Designing a minibinder against bacterial uridine kinase

The site on bacterial uridine kinase posed a problem of mixed chemistry. Aromatic rings lay among charged side chains and glycine-rich loops, so a binder had to cover nonpolar surface without stranding polar groups that would otherwise be satisfied by water. All structures and binding effects described here were computed, and none was measured.

Target sequence: MIQSRYQAKIDTLLASGQRKLLGIVGPPGSGKSTLAQQIQQLYPQQSVVVPMDGYHLANCELARLGKAARKGAEDTFDSAGFAALIQRLKTQPTDETIYAPEFRRAIEEPIANAIPIQPQHQLIIVEGNYLLLESGHWAQLPSLLDETWYVDVGHTLRESRLIQRHIQFGRSEAAAIEWVQSTDGPNARLIEASKSRADLLFTWE

Starting binder, 75 residues: SEEELQAENEEMKEVILAKFEAEFPDEFADAIAALENAEDPLEGIQGVFAAVDASGNPDAKDLLNRIAQDFVYSD

Here is the predicted structure of the unmutated complex.
């Protein structure tokens, strides 16, 4: 469960009576998806999670662009499409359901139109790595979000958790360390540099 | 939670089964059968990692690493 000080901030957003878009930002392995889900579970009828991961470019397009090896980097998403969806959510008509895509690990692809967003959803929980970047179409997002939280997990702790996950799958410690260091989100530093632009630094404590 | 980790391991098991059956139906058949029948999905997953490492097959290694990345970096 999240600490009461964070729940109080969400209660304040909901008390406005207007739709609010809350951005949950953090590097891979920080727990940002878990946080988004915990918030949604506290407000199950009033909120919905809209993940950035649904905007991954399809694998065939990544191959066409020569970017398959860099899947997950900030330039391997349809960031303009994501920004356009967020703009639609700010002005959603009362007679419209908006549909967001969802990333499916089973096929490693996004599935269009998988997440229904209803006009009565007062809290839109937008979660993703790149919501606070200052370049490209990502730069449009901070002005569209009403509040942003960065999930602040120390770099050493996050790295240790990723290494332990690989060890659990049976890799040697040396192989797990090498894997994480060579593949730890090509943009983990880029994402961590965006931390100071968040409205709130969330900690799991 | 422990339930969440178990659900993750079950999902990872199903992805490995589907992908390896499709792309490597013969080469890893023993490890895949062990994964399918394992009481603890994590033990079966470990067996597939060991078999792929022993094989030296770069395509199988790539596939397994992409799957692992999806389940290690789950948010």
């Amino acid at each position: 469960m999240i600490q009461s000080r964070y729940q109080a901030k969400i209660d304040t957003l909901l008390a406005s009576g207007q739709r609010k878009l809350l951005g949950i930002v953090g590097p891979p392995g920080s727990g940002k998806s878990t946080l988004a889900q915990q918030i949604q579970q506290l407000y199950p009828q009033q909120s919905v999670v809209v993940p950035m991961d649904g905007y991954h470019l399809a694998n065939c397009e990544l191959a066409r662009l020569g970017k398959a090896a860099r899947k997950g980097a900030e330039d391997t998403f349809d960031s303009a499409g994501f920004a356009a969806l967020i703009q639609r959510l700010k002005t959603q008509p009362t007679d419209e359901t908006i549909y967001a895509p969802e990333f499916r690990r089973a096929i490693e692809e996004p599935i269009a139109n998988a997440i229904p967003i209803q006009p009565q959803h007062q809290l839109i929980i937008v979660e993703g790595n790149y919501l606070l970047l200052e370049s490209g179409h990502w730069a449009q997002l901070p002005s569209l979000l009403d509040e942003t939280w960065y999930v602040d997990v120390g770099h050493t702790l996050r790295e240790s958790r990723l290494i332990q996950r690989h060890i659990q799958f049976g890799r040697s410690e040396a192989a797990a360390i090498e894997w994480v260091q060579s593949t730890d989100g090509p943009n983990a530093r880029l994402i961590e540099a965006s931390k100071s632009r968040a409205d709130l630094l969330f900690t799991w404590e | 939670s422990e339930e969440e980790l178990q659900a993750e391991n079950e999902e990872m098991k199903e992805v490995i089964l589907a992908k390896f059956e499709a792309e490597f139906p013969d080469e890893f058949a023993d490890a895949i059968a062990a994964l399918e029948n394992a009481e603890d999905p994590l033990e079966g997953i470990q067996g597939v990692f060991a078999a792929v490492d022993a094989s030296g097959n770069p395509d199988a290694k790539d596939l397994l690493n992409r799957i692992a990345q999806d389940f290690v970096y789950s948010d």

The starting binder met the target through helices 1, 3 and 4 and its C-terminal tail. Each variant was made from the best design so far and compared with it.

1. The mutation A68L, in helix 4, replaced an alanine that rested against target Phe169. The thing to know about A68L is that it was predicted to strengthen the interaction, and it was kept. Leucine touched target Arg171 as well as Phe169, although binder Gln46 and Phe49 lost contact with that ring. The longer side chain probably filled space that a methyl group could not reach.

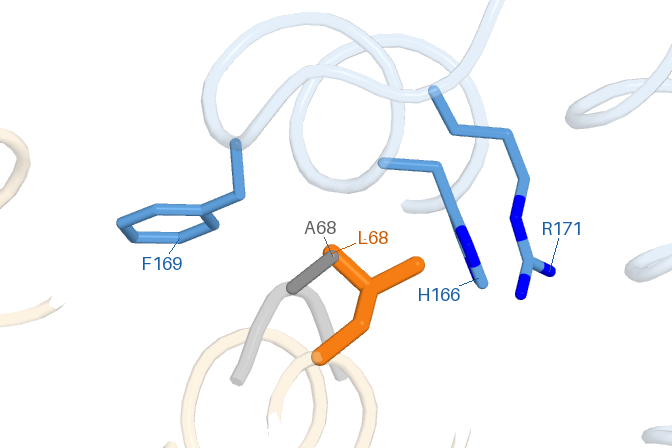
A68L is shown beside target His166, Phe169 and Arg171, with the old side chain gray, the new one orange and target residues blue. Only one of the repeated predictions is pictured each time, with dashes for its possible hydrogen bonds; the text counts only contacts that most of the models share.

2. In helix 1, N9L replaced an asparagine that only grazed target Gln168 and Phe169. This mutation improved predicted affinity and was carried forward. Leucine settled against Phe169, as did binder Leu5, while binder Glu8 gained a salt bridge to target Arg165. A hydrocarbon side chain probably suited the aromatic ring better than an amide did.

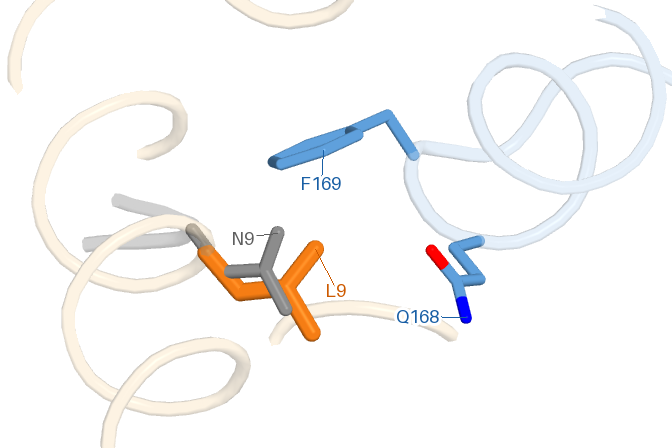
N9L is shown with target Gln168 and Phe169.

3. Q46H changed a helix 3 glutamine that lay against target Gly170. Predicted binding stayed put, and Gln46 was retained. Histidine touched the same glycine, while small gains and losses appeared elsewhere. Glycine offers no side chain to pair with, which may explain why the exchange mattered so little.

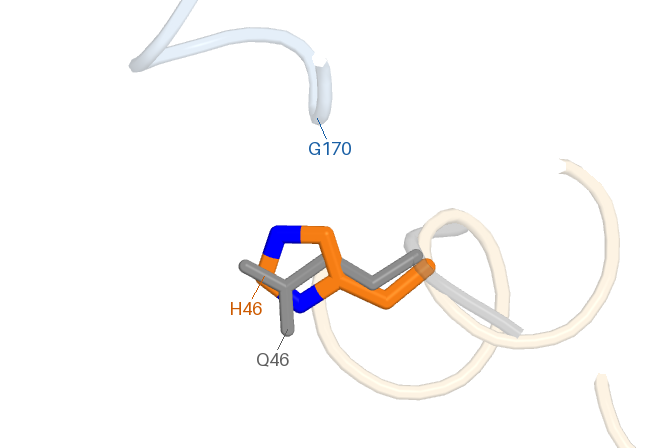
Q46H is shown with target Gly170.

4. L5S and E8W were made together in helix 1. Leu5 had touched target Gln168 and Phe169, while Glu8 had touched Phe169 and formed salt bridges with target Arg105 and Arg165. In the prediction, this variant looked like a large step backward, and it was dropped. No reliable binding arrangement emerged, so there were no new contacts to examine. Losing the carboxylate that paired with both arginines was a plausible cause, but the mutations were not separated.

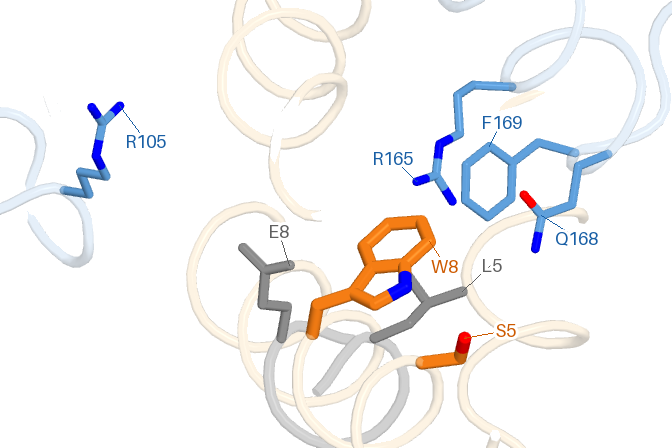
E8W and L5S are shown with target Arg105, Arg165, Gln168 and Phe169.

5. N65Y and R66E altered neighbors in helix 4. Asn65 had hydrogen-bonded to target Arg171 and touched Trp179, and Arg66 had formed a salt bridge with target Glu108. The pair likely made a looser binder than the best design so far and was discarded. Tyr65 kept both partners, whereas Glu66 lost the bridge and lay against target Lys71. The charge reversal was the more obvious suspect, though the tyrosine could not be cleared.

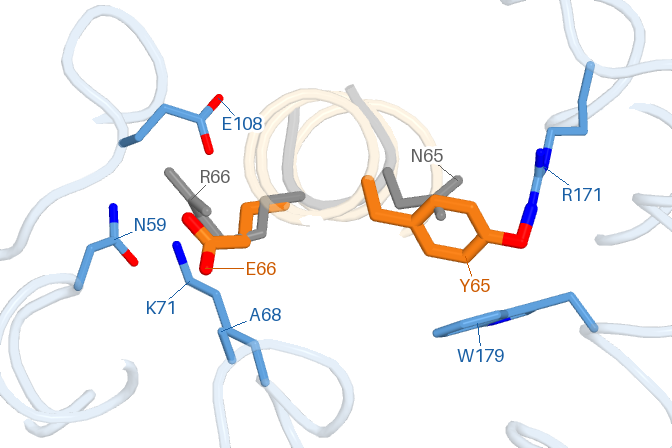
R66E and N65Y are shown with target Lys71, Glu108, Arg171 and Trp179.

6. L5F replaced the leucine against target Gln168 and Phe169, and D62I replaced a helix 4 aspartate with no lasting target contact. This variant was predicted to bind more tightly, and both mutations were kept. Phe5 touched the same residues as leucine had, while Ile62 reached target Ala68 and Ala69. Their methyl groups offered a natural partner for isoleucine, although this comparison alone could not divide the credit.

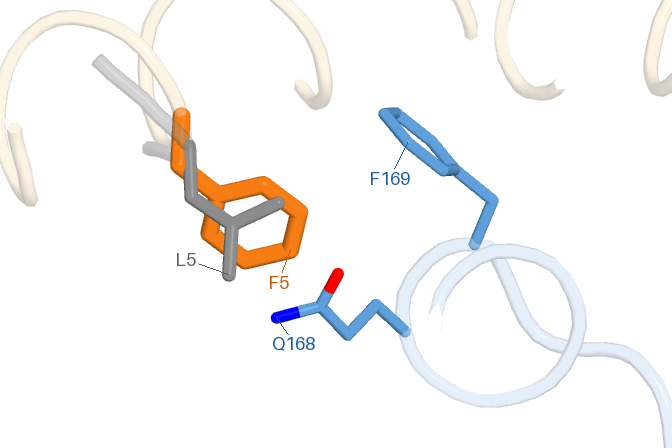
L5F is shown with target Gln168 and Phe169.

7. F5L reversed one of those mutations, removing the ring that lay against target Gln168 and Phe169. The point to remember is that the modelled interaction was left essentially alone, so Phe5 stayed. Leucine made the same contacts. Since either residue served at position 5, the preceding gain most likely came from D62I.

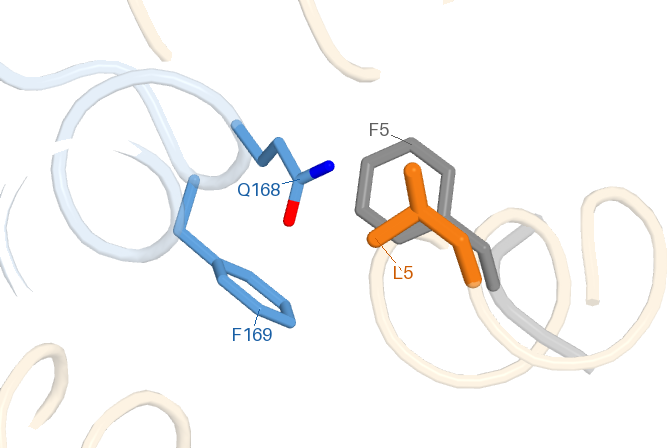
F5L is shown with target Gln168 and Phe169.

8. F5L was next combined with Q69Y in helix 4. Phe5 had touched target Gln168 and Phe169, and Gln69 had touched target Trp179. The pair left predicted affinity as it was, and neither mutation was adopted. Leu5 kept its contacts, while Tyr69 lay against target Lys71 and Gly72 instead of Trp179. The tyrosine apparently traded one surface for another of similar value.

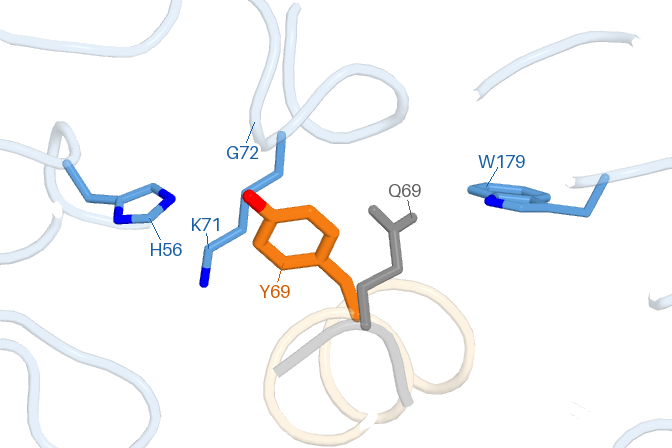
Q69Y is shown with target His56, Lys71, Gly72 and Trp179.

9. E11D shortened the helix 1 glutamate that formed a salt bridge with target Arg105. Predicted binding went down, and Glu11 was retained. Aspartate scarcely reached the arginine, and binder Ser74 lost a hydrogen bond to target Arg165. The charge was unchanged, so the missing methylene probably left the carboxylate too far from its partner.

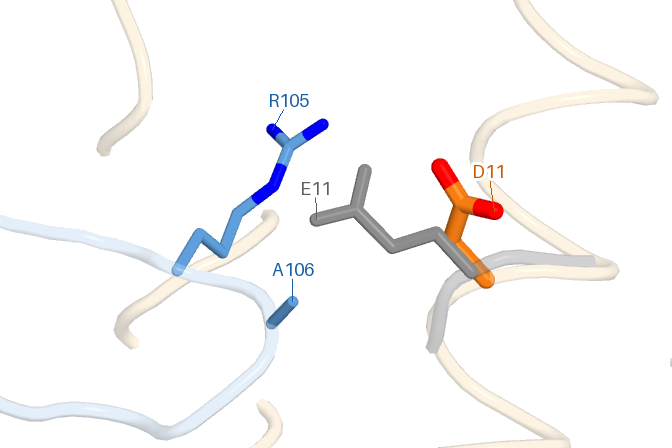
E11D is shown with target Arg105 and Ala106.

10. L42N, R66N and F71E came together. Leu42, in helix 3, had touched target Phe169, and Arg66 had paired with target Glu108. Phe71, in helix 4, had lain against target Arg105 and Phe169, with a backbone hydrogen bond to Arg165. The modelled variant looked like a major setback and was dropped. The binder shifted: Asn42 still touched Phe169, but Asn66 made only glancing contact and Glu71 had no steady partner. Stripping nonpolar side chains from around Phe169 while removing a salt bridge probably undermined the original fit.

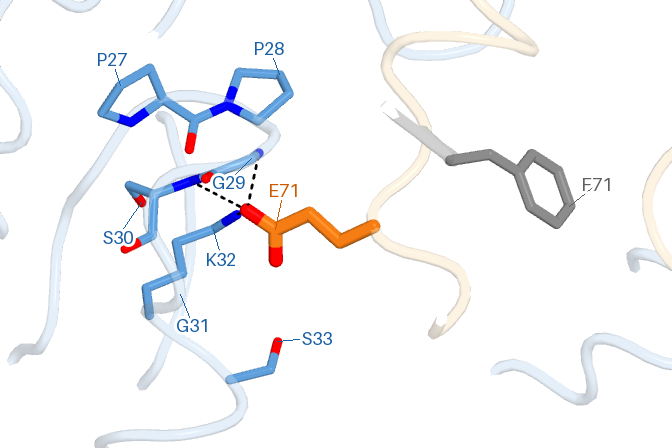
F71E is shown near target Pro27 through Ser33, with the old binder laid onto the new pose.

11. Y73F and S74D changed the end of helix 4 and the following loop. Tyr73 had touched target Pro28, Leu162 and His166 and hydrogen-bonded to Asp184, while Ser74 had hydrogen-bonded to target Arg105 and Arg165. The pair likely made a far looser binder and was discarded. The binder moved, leaving Phe73 against target Gly29 and Arg158 and Asp74 without a stable contact. One or both hydroxyls may have helped fix its position, and a negative charge was evidently not enough to hold the arginines.

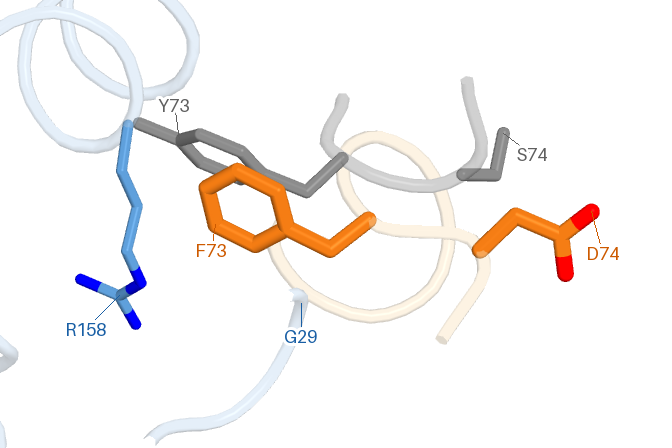
Y73F and S74D are shown with target Gly29 and Arg158, with the old binder laid onto the new pose.

12. F5E, N65D and L68Q were combined. Phe5 had touched target Gln168 and Phe169, Asn65 target Arg171 and Trp179, and Leu68 target His166, Phe169 and Arg171. This variant was predicted to bind about as tightly as the best design so far and was not adopted. Glu5 lost Phe169, but Asp65 formed a salt bridge with Arg171, and Gln68 hydrogen-bonded to His166, Arg171 and the target backbone. The new polar bonds may have offset lost nonpolar contact.

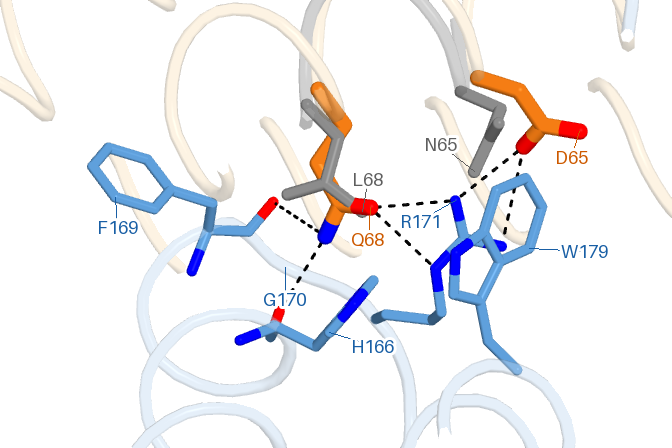
L68Q and N65D are shown with target His166, Phe169, Arg171 and Trp179.

13. E11Q, L68S and V72Y were tried next. Glu11 had paired with target Arg105, Leu68 had touched target His166, Phe169 and Arg171, and Val72, in helix 4, had lain against target Arg165 and His166. What matters here is that the predicted interaction weakened sharply, and the variant was dropped. Gln11 made only a hydrogen bond to Arg105, Ser68 hardly reached Arg171, and Tyr72 touched more residues but lost the backbone hydrogen bond to Arg165. Lost charge, short reach and crowding could each have contributed.

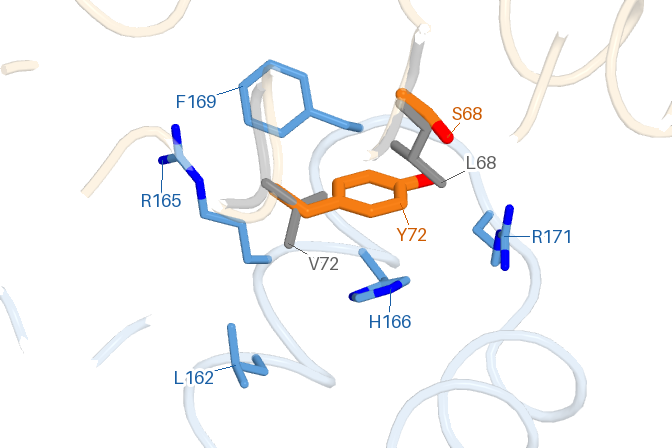
V72Y and L68S are shown with target Arg165, His166, Phe169 and Arg171.

14. A18E, L68N and Q69Y came as a set. Ala18, in helix 1, had no steady target contact, Leu68 had touched target His166, Phe169 and Arg171, and Gln69 had touched target Trp179. The set improved predicted affinity, and all three were carried forward. Glu18 still had no partner, but Asn68 hydrogen-bonded to His166 and Arg171. Tyr69 lay against target Lys71 and Gly72 and now also hydrogen-bonded to His56. Since Q69Y had brought no gain beside Leu68, the neighbors may have worked together, though no mutation was isolated.

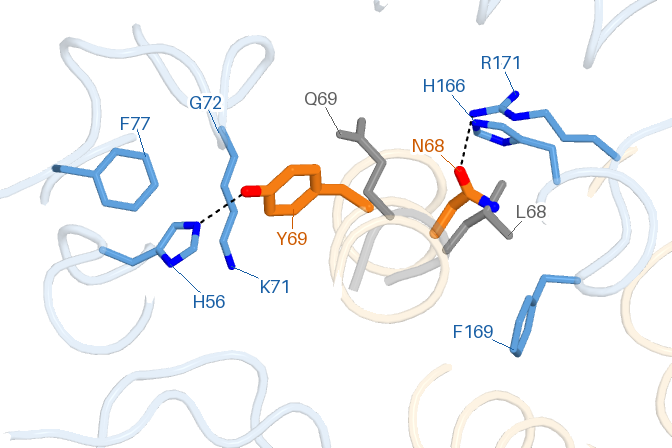
Q69Y and L68N are shown with target His56, Lys71, Gly72, His166 and Arg171.

15. N68V replaced the asparagine that hydrogen-bonded to target His166 and Arg171. Computed binding went down, and Asn68 stayed. Valine only brushed those residues. It probably failed on both counts, lacking the polar groups of asparagine or glutamine and the reach of leucine.

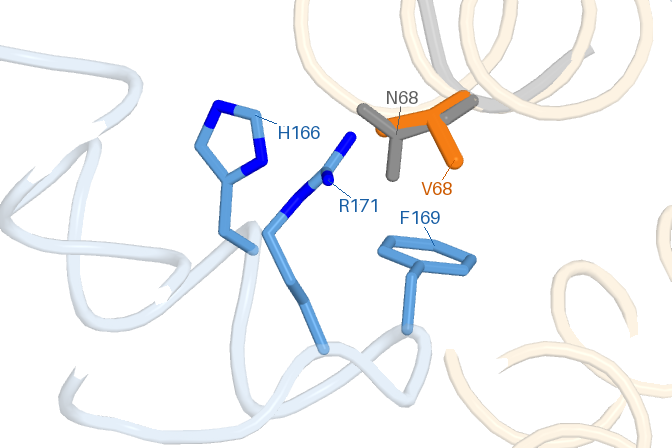
N68V is shown with target His166, Phe169 and Arg171.

16. E11W replaced the glutamate that paired with target Arg105 and now also hydrogen-bonded to the backbone of target Ala106. By prediction, this mutant looked like a large step backward, and it was discarded. Tryptophan touched both residues but made neither polar bond, and binder Val15 lost contact with target Ala106 and Glu108. Together with E11D, this suggested that the position needed both charge and the proper length.

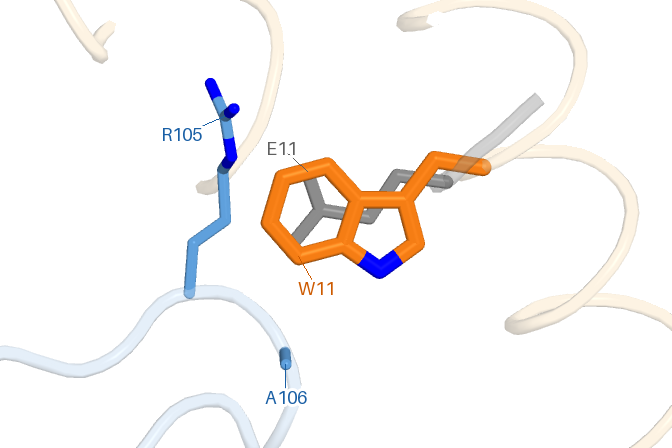
E11W is shown with target Arg105 and Ala106.

17. L42I, R66F and D70I were combined. Leu42 had touched target Phe169, and Arg66 had paired with target Glu108. Asp70, in helix 4, had formed a salt bridge with target Lys71 while lying close to the like charge of Glu108. The three likely made a far looser binder and were dropped. Ile42 kept Phe169, Phe66 touched target Ala68 and Lys71, and Ile70 touched target Phe103, Arg105 and Glu108. Losing both salt bridges probably outweighed the added nonpolar contact and any relief from repulsion.

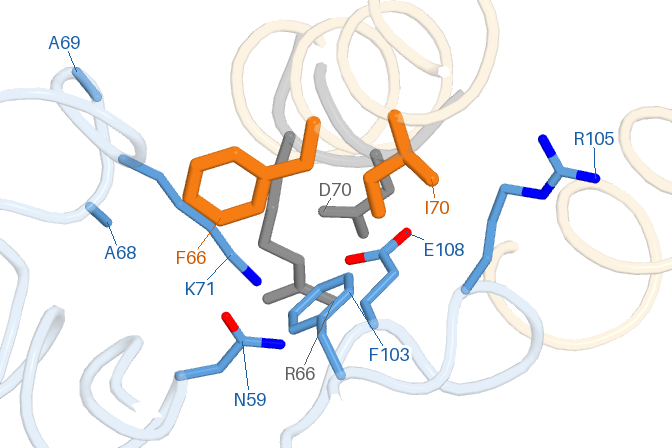
D70I and R66F are shown with target Ala68, Lys71, Phe103, Arg105 and Glu108.

The best design overall was variant 14, carrying L5F, N9L, A18E, D62I, A68N and Q69Y relative to the start. It was predicted to bind far better than the starting binder, with a confidently modelled interface.

Final sequence: SEEEFQAELEEMKEVILEKFEAEFPDEFADAIAALENAEDPLEGIQGVFAAVDASGNPDAKILLNRINYDFVYSD

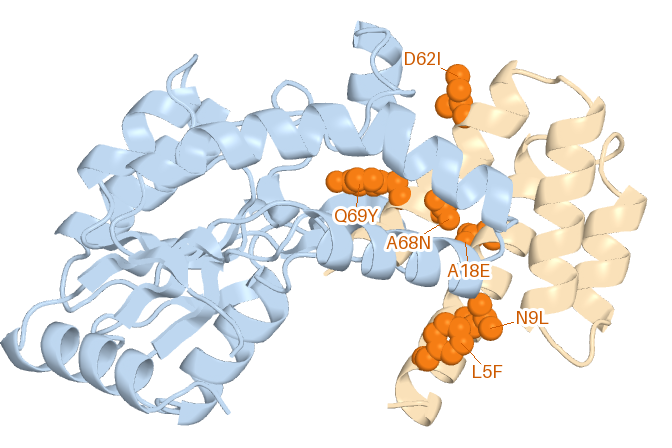
The whole final complex is shown with the target pale blue, the binder pale orange and the side chains that differ from the start as orange spheres.

Taken together, the predictions favored a binder that matched each part of this mixed surface. Target Phe169 was surrounded by nonpolar side chains at binder positions 5, 9, 12, 42, 71 and 72, with leucine preferred over asparagine at 9 and either leucine or phenylalanine serving at 5. Isoleucine at binder position 62 suited target Ala68 and Ala69. Binder position 68 needed to reach target His166 and Arg171, through leucine's packing or an amide's hydrogen bonds, and the best design paired Asn68 with Tyr69.

The charged patches favored complementary partners, most clearly binder Glu11 for target Arg105. Evidence from combined mutations also supported keeping binder Glu8 for target Arg105 and Arg165, Arg66 for target Glu108, Asp70 for target Lys71, and the hydroxyls of binder Tyr73 and Ser74. The predictions argued against shortening Glu11, placing valine at 68, making the residues around target Phe169 polar wholesale, or exchanging salt bridges for nonpolar bulk.